User: The target is RC0076, an uncharacterized protein from Rickettsia conorii, and the binder is an 89-residue minibinder.

Target sequence: ANNDIIANKKVVKVEVSNEHLKTLNEASTLLISCVDFRLIDETDKLMKQLGLEDNFDKVSLPGASLALINDKYTYWGKTIEDTIEILQELHNIKQIVFLDHRECGAYKILIGQEQLNTKEKETAAHAAILNKARDIIKEKFPQLKVYTFLMGLDGVVEQIYEIPS

Starting binder: NFLKGNSVFLNLILRLYSEANKDPFEIMDAIFEADPNDPVYKEIEETFEKWDEVYEQGDEADEEELERLEERLVELFDELIEEYEEAQQ

A model of the two together, with the target as the first chain:
């Protein structure tokens, strides 16, 4: 083969795995997850198990659901809300998945270590925040379904339900 | 409460519905909204309890019994989903 590269710069190209998908403009779900580097692969595996491979948009901010409701970094919550609005228009999303994770640094900073120092306390803290996030979405975007999960670093996933007050 | 928030139960749903190419959100919605006194819901609890007991036997677990219980669970899931969808009309 001739050396045509001299006329053009080399470009790194990532292999495209689903060309048909690239022509579509809908996704059913917005995933709201934490930025935590330890769970990137596990998050993708969960979405595949949920049947959502190639069918979700994503936002990752520290603490996932906590990013929506915390009162210190309030622009994170505004960012999530604005993103939901535009994705309803652009991609016709129908549901939100909040995925919190255990041993979350943002929870330690914003909620405090003492509220997280047993598995039971940690679960209760995540449940309280996830339920507040669900309530906000149902109030502001009542047409969207909301699902709330908590994932451990070992990959164990729990679906979080309302905890009686 | 035995089913809601149970990670083993959730994992079983995801595995069974992935294998059957079914939408797991349908059963998750139905379980979330179920009346705990619903006879179908109660039978799901009982069937999962049996499944869990057999599964916890590890290498000694009766594989045929697990398959039977899993088939029964899928039938019950479909029944609960149908009840839930009728209630939405």
């Amino acid at each position: 083969a001739n050396n045509d590269i001299i006329a053009n710069k080399k470009v790194v190209k990532v292999e495209v795995s689903n060309e048909h998908l690239k022509t579509l403009n809908e996704a059913s779900t917005l995933l709201i997850s934490c930025v935590d580097f330890r769970l990137i692969d596990e998050t993708d595996k969960l979405m595949k198990q949920l049947g959502l491979e190639d069918n979700f948009d994503k936002v990752s901010l520290p603490g996932a659901s906590l990013a929506l409701i915390n009162d210190k970094y309030t622009y994170w919550g505004k960012t999530i809300e604005d993103t939901i609005e535009i994705l309803q228009e652009l991609h016709n999303i129908k549901q939100i998945v909040f995925l919190d994770h255990r041993e979350c640094g943002a929870y330690k900073i914003l909620i405090g270590q003492e509220q997280l120092n047993t598995k039971e306390k940690e679960t209760a803290a995540h449940a309280a925040i996830l339920n507040k996030a669900r309530d906000i979405i149902k109030e502001k975007f009542p047409q969207l379904k909301v699902y709330t999960f908590l994932m451990g670093l070992d990959g164990v996933v729990e679906q979080i339900y309302e905890i009686p007050s | 409460n035995f089913l809601k928030g149970n990670s083993v139960f959730l994992n079983l749903i995801l595995r069974l519905y992935s294998e059957a190419n079914k939408d797991p959100f349908e059963i998750m919605d139905a379980i979330f909204e179920a009346d705990p006194n619903d006879p179908v819901y109660k039978e799901i609890e009982e069937t999962f309890e049996k499944w869990d007991e057999v599964y916890e036997q590890g290498d000694e677990a009766d594989e045929e019994e697990l398959e039977r219980l899993e088939e029964r669970l899928v039938e019950l899931f479909d029944e609960l989903i149908e009840e839930y969808e009728e209630a939405q009309q």

Where do they meet?

Reply: The site spans the target's strands and a neighboring helix. Binder Leu10 rests on target Phe149 and Val157 through Gln159, and binder Met28 also meets Phe149. Binder Phe25 lies against target Leu50, Leu52 and Tyr147, while binder Asp29 forms a salt bridge with target Lys145. All structures and outcomes here are computed predictions, not measurements.

User: What happens in the first trial, with isoleucine in place of the binder's Gly5, leucine in place of Ser7 and glutamine in place of Asp29?

Reply: Predicted affinity decreases sharply, and the binder cannot be placed reliably. Glutamine lacks the charge that pairs with target Lys145, a possible cause, though the other mutations may contribute.

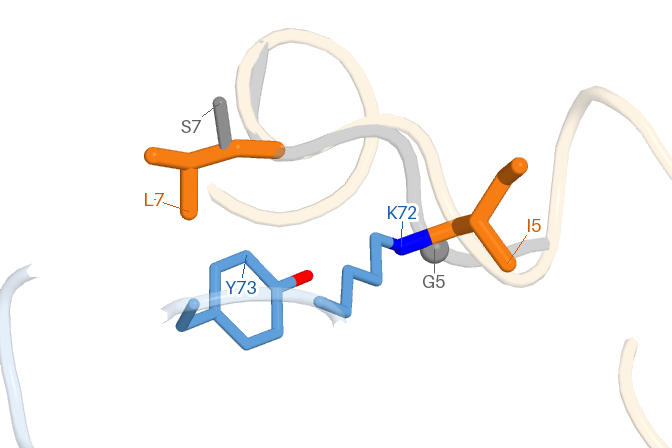
Isoleucine and leucine at binder positions 5 and 7 near target Lys72 and Tyr73, with the old binder overlaid on the new pose (old side chains gray, new orange, target blue). In every panel, a dashed line is a polar contact in that particular model; only those that persist from model to model count as bonds in the text.

User: And serine in place of Gly5, isoleucine in place of Pro24 and leucine in place of Met28?

Reply: There is a large decrease in predicted affinity. Pro24 and Met28 originally touch target Leu50 and Phe149, respectively, but the new pose is too uncertain to show what becomes of those contacts.

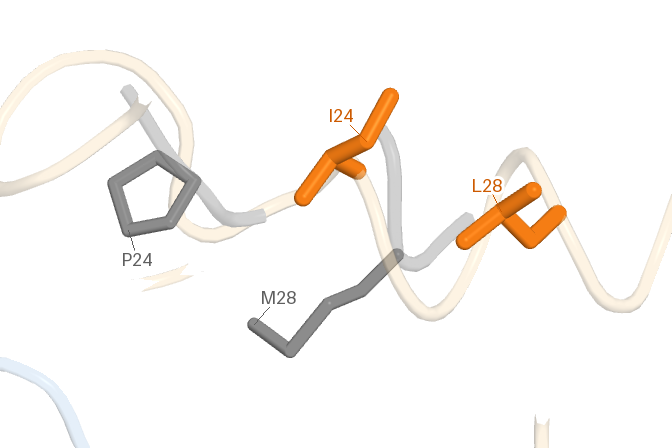
Leucine at binder position 28 and isoleucine at 24, with the old binder overlaid on the new pose.

User: What about methionine in place of Ser7, with leucine in place of both Met28 and Ile31?

Reply: Predicted affinity decreases. Met7 adds contact with target Val156, but Leu28 only grazes target Phe149, and Leu31 loses a faint contact with target Tyr161. Branched leucine may lack methionine's reach at position 28.

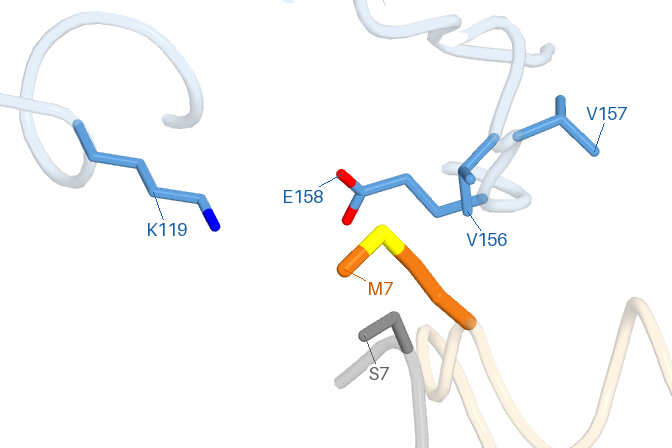
Methionine at binder position 7, with target Lys119, Val156, Val157 and Glu158.

User: Methionine in place of Ser7 again, with phenylalanine in place of Leu10 and isoleucine in place of Pro24?

Reply: Predicted affinity holds steady. Phe10 and Ile24 keep their predecessors' partners, and added contacts, including Met7 against target Val156, bring no net benefit.

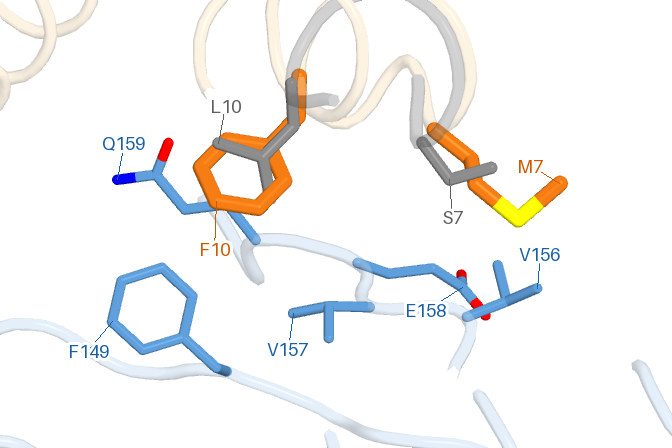
Phenylalanine at binder position 10 and methionine at 7, with target Phe149 and Val156 through Gln159.

User: How about alanine in place of Pro24, Phe32 and Glu86?

Reply: That leaves predicted affinity about the same. Ala24 and Ala32 only brush target Leu50 and Tyr161, so the original packing there seems dispensable, although binder Met28 now reaches Leu50 and may compensate.

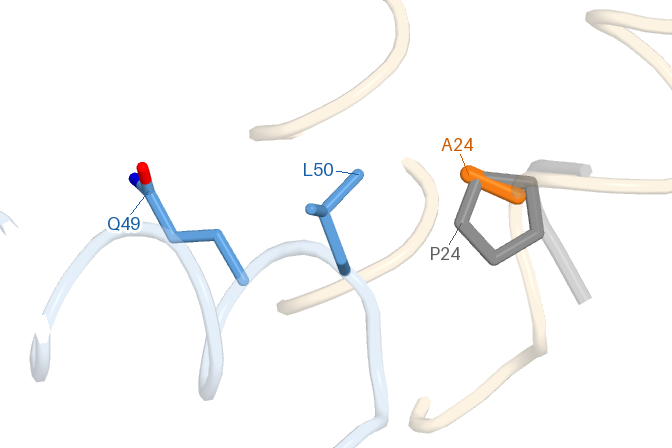
Alanine at binder position 24, beside target Gln49 and Leu50.

User: Tyrosine in place of both Ser7 and Phe25?

Reply: Predicted affinity decreases greatly, with no dependable pose. An added hydroxyl may suit the greasy patch around target Leu50 poorly, or a ring may crowd the spot where Ser7 meets target Glu158.

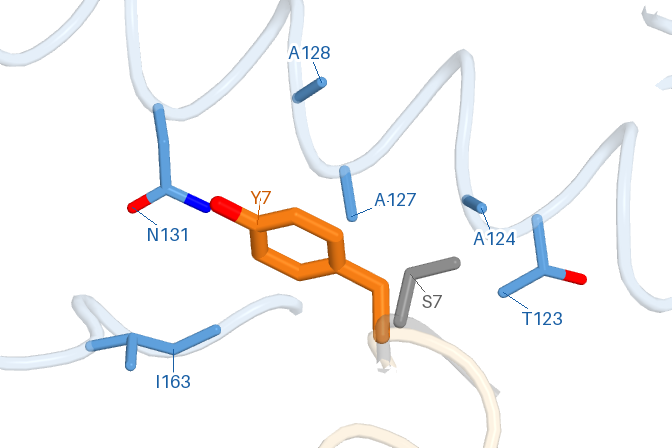
Tyrosine at binder position 7 near target Thr123, Ala127 and Asn131, with the old binder overlaid on the new pose.

User: Arginine in place of Glu56 and alanine in place of Glu86?

Reply: Predicted affinity is essentially unchanged. Neither position has a lasting target contact before or after, and new contacts elsewhere make no evident difference.

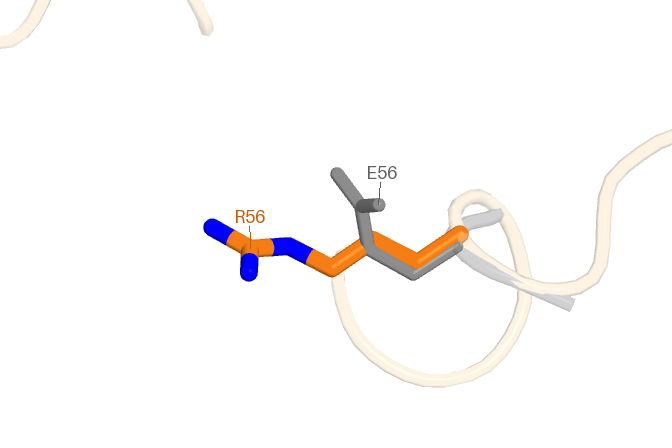
Arginine at binder position 56, with the old binder overlaid on the new pose.

User: What does tryptophan in place of Lys4 do, with isoleucine in place of Met28?

Reply: The pair decreases predicted affinity. Position 4 trades target Tyr161 for Gln159 and Pro164, and position 28 trades target Phe149 for Tyr147. Binder Leu10 also loses target Glu158 and Gln159, suggesting a looser fit along that strand.

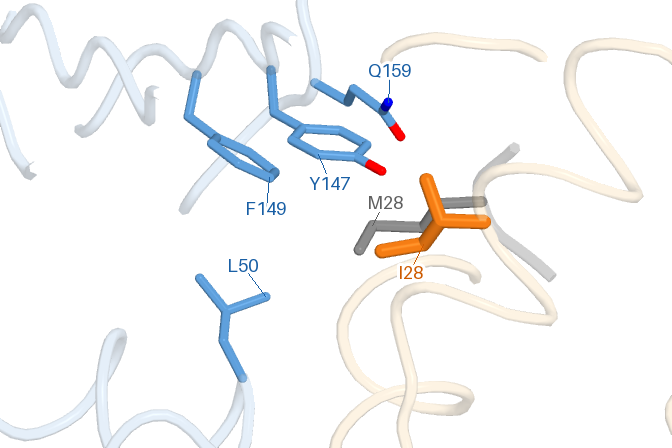
Isoleucine at binder position 28, with target Leu50, Tyr147, Phe149 and Gln159.

User: Alanine in place of Ser7, phenylalanine in place of Leu10 and methionine in place of Glu49?

Reply: Predicted affinity increases slightly, and this replaces the starting design as the current lead. Ala7 still meets target Glu158, and Met49 stays off the interface. Phe10 loses target Glu158 but keeps Phe149, Val157 and Gln159. Its ring may suit that largely nonpolar surface, though its earlier trial shows no gain.

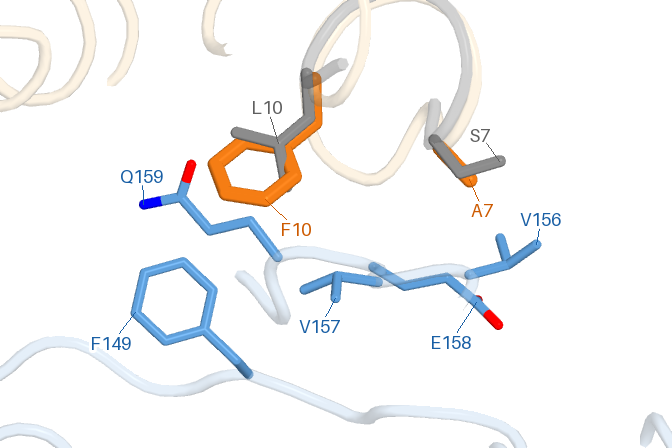
Phenylalanine at binder position 10 and alanine at 7, with target Phe149 and Val156 through Gln159.

User: On that lead, isoleucine in place of both Leu14 and Val54?

Reply: Predicted affinity decreases. Ile14 settles against target Gln49, which leucine only skims, and position 54 remains out of contact. The contacts do not explain the loss.

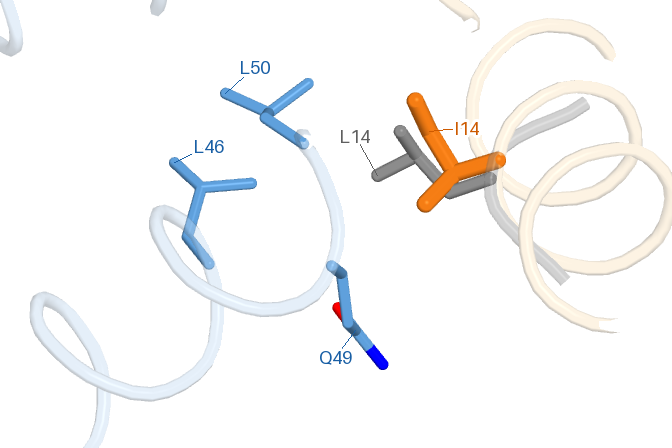
Isoleucine at binder position 14, with target Leu46, Gln49 and Leu50.

User: Isoleucine in place of Leu14, now with glycine in place of Asn21 and glutamine in place of Phe32?

Reply: A slight increase in predicted affinity makes this the current lead. Gln32 retains contact with target Tyr161 and hydrogen-bonds to the backbone of target Glu162, which phenylalanine's ring cannot do. That may be the benefit, but it comes alongside Ile14, again on target Gln49, and Gly21, in a loop off the interface.

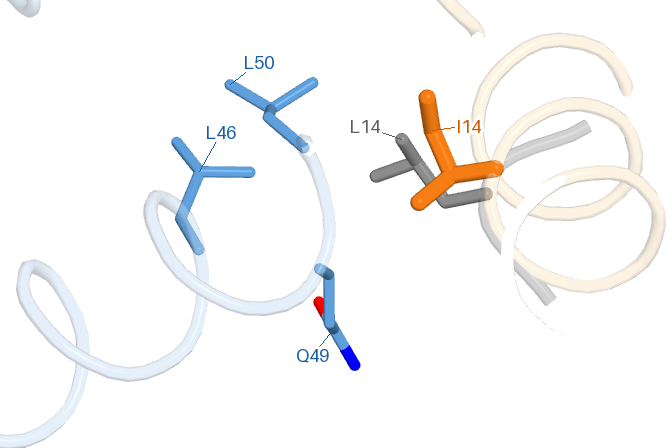
Isoleucine at binder position 14, near target Leu46, Gln49 and Leu50.

User: Methionine in place of Lys4 and isoleucine in place of Gln32?

Reply: Here predicted affinity decreases. Both positions still touch target Tyr161, but isoleucine cannot make the side-chain hydrogen bond to target Glu162, a plausible reason.

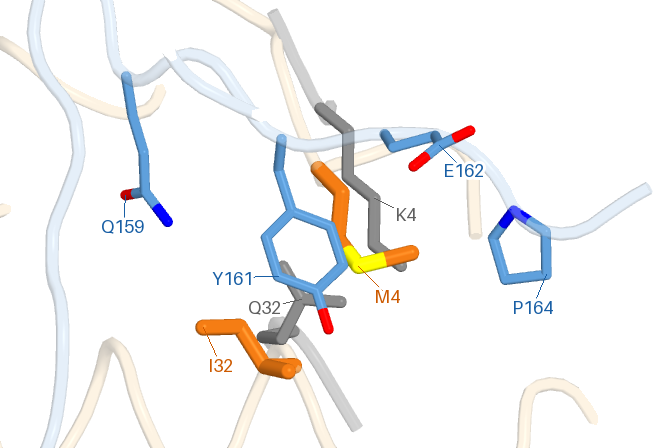
Isoleucine at binder position 32 and methionine at 4, with target Gln159, Tyr161, Glu162 and Pro164.

User: What about serine in place of Ala7 and leucine in place of Ile14?

Reply: Predicted affinity increases, so both reversions join the current lead. Ser7 sits against target Glu158, which alanine now hardly reaches, while Leu14 keeps target Gln49. Leucine generally suits helices better than isoleucine, which may also help.

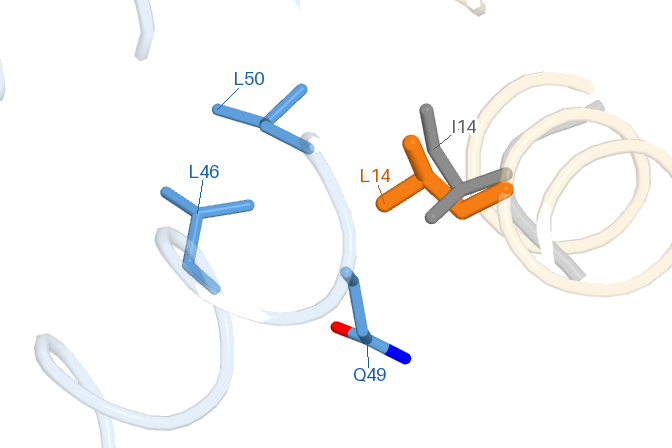
Leucine at binder position 14, with target Leu46, Gln49 and Leu50.

User: Isoleucine in place of Leu14, valine in place of Ile81 and alanine in place of Glu86?

Reply: Predicted affinity probably decreases. Ile14 adds target Leu50, and the other mutations lie outside the interface. Binder Gln32 loses its hydrogen bond, perhaps outweighing the extra packing.

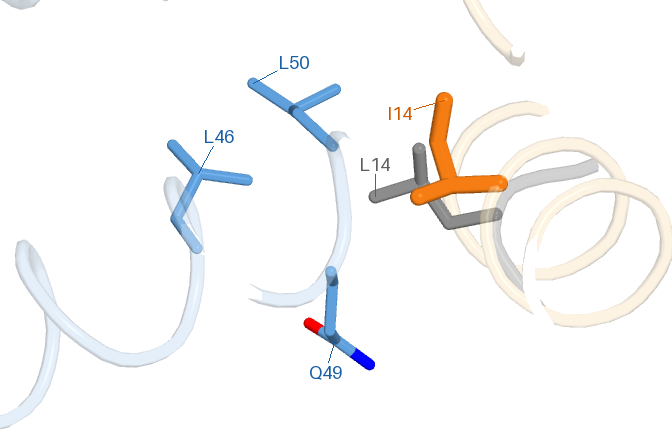
Isoleucine at binder position 14, beside target Leu46, Gln49 and Leu50.

User: Phenylalanine in place of Asn11 and isoleucine in place of Phe25?

Reply: Predicted affinity decreases steeply, and no trustworthy pose emerges. The mutations remove an amide that bonds to the backbone of target Val157 in the current lead, and the ring against target Leu50, Leu52 and Tyr147. Either loss could be responsible.

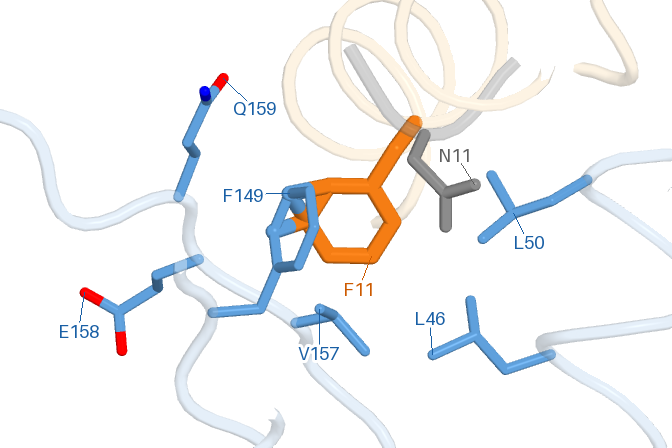
Phenylalanine at binder position 11 near target Phe149 and Val157, with the old binder overlaid on the new pose.

User: Leucine in place of Phe10, isoleucine in place of Met28 and lysine in place of Glu83?

Reply: The result is a decrease in predicted affinity. Leu10 loses target Gln159, and Ile28 leaves target Phe149 and Gln159 for Tyr147. Position 83 makes no steady contact, so thinner packing and the loss of binder Gln32's hydrogen bond are likelier causes.

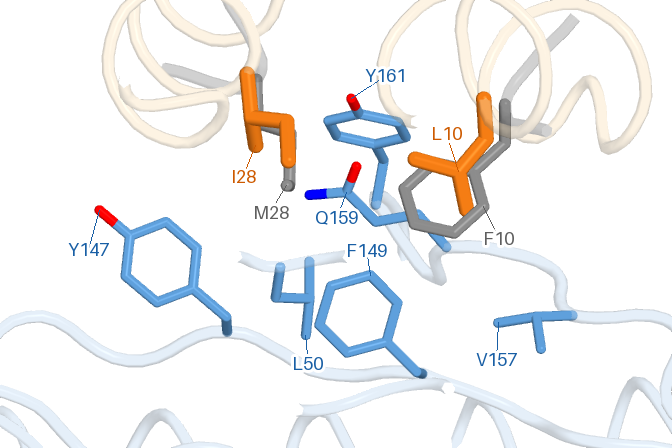
Leucine at binder position 10 and isoleucine at 28, with target Tyr147, Phe149, Val157 and Gln159.

User: Which design is best overall?

Reply: The lead with Ser7 and Leu14 restored: NFLKGNSVFFNLILRLYSEAGKDPFEIMDAIQEADPNDPVYKEIEETFMKWDEVYEQGDEADEEELERLEERLVELFDELIEEYEEAQQ

It carries phenylalanine in place of Leu10, glycine in place of Asn21, glutamine in place of Phe32 and methionine in place of Glu49. Its predicted affinity is far above the starting design's, with moderate confidence in the modelled interface.

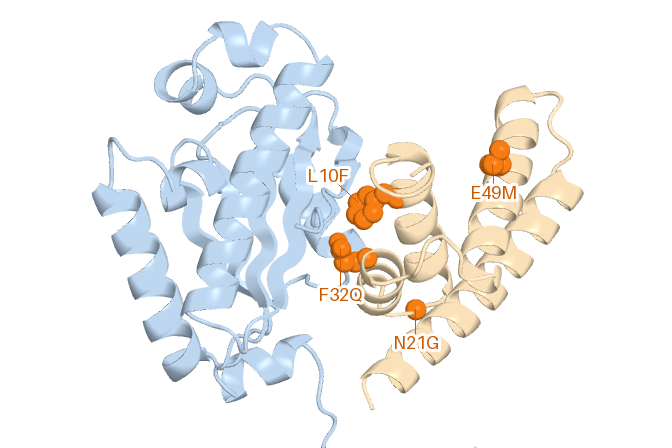
The final complex, with the target pale blue, the binder pale orange and side chains that differ from the start as orange spheres.

User: What does this target want from a binder?

Reply: The predictions favor a hydrophobic center: binder Phe10 and flexible Met28 against target Phe149 and Gln159, and binder Phe25 against target Leu50, Leu52 and Tyr147. Around it, they favor the amides of binder Asn11 and Gln32 bonding to the target backbone at Val157 and Glu162, and acidic binder Asp29 pairing with target Lys145 and Tyr147. Small Ser7 and helix-friendly Leu14 on the binder meet target Glu158 and Gln49.

They disfavor branched replacements for binder Met28, and every trial that replaces binder Asn11, Phe25 or Asp29 fares far worse. Because these mutations always come with others, each position's role remains an inference. Adding nonpolar contacts does not reliably increase predicted affinity, so avoid buying them at the cost of the central packing or the surrounding hydrogen bonds.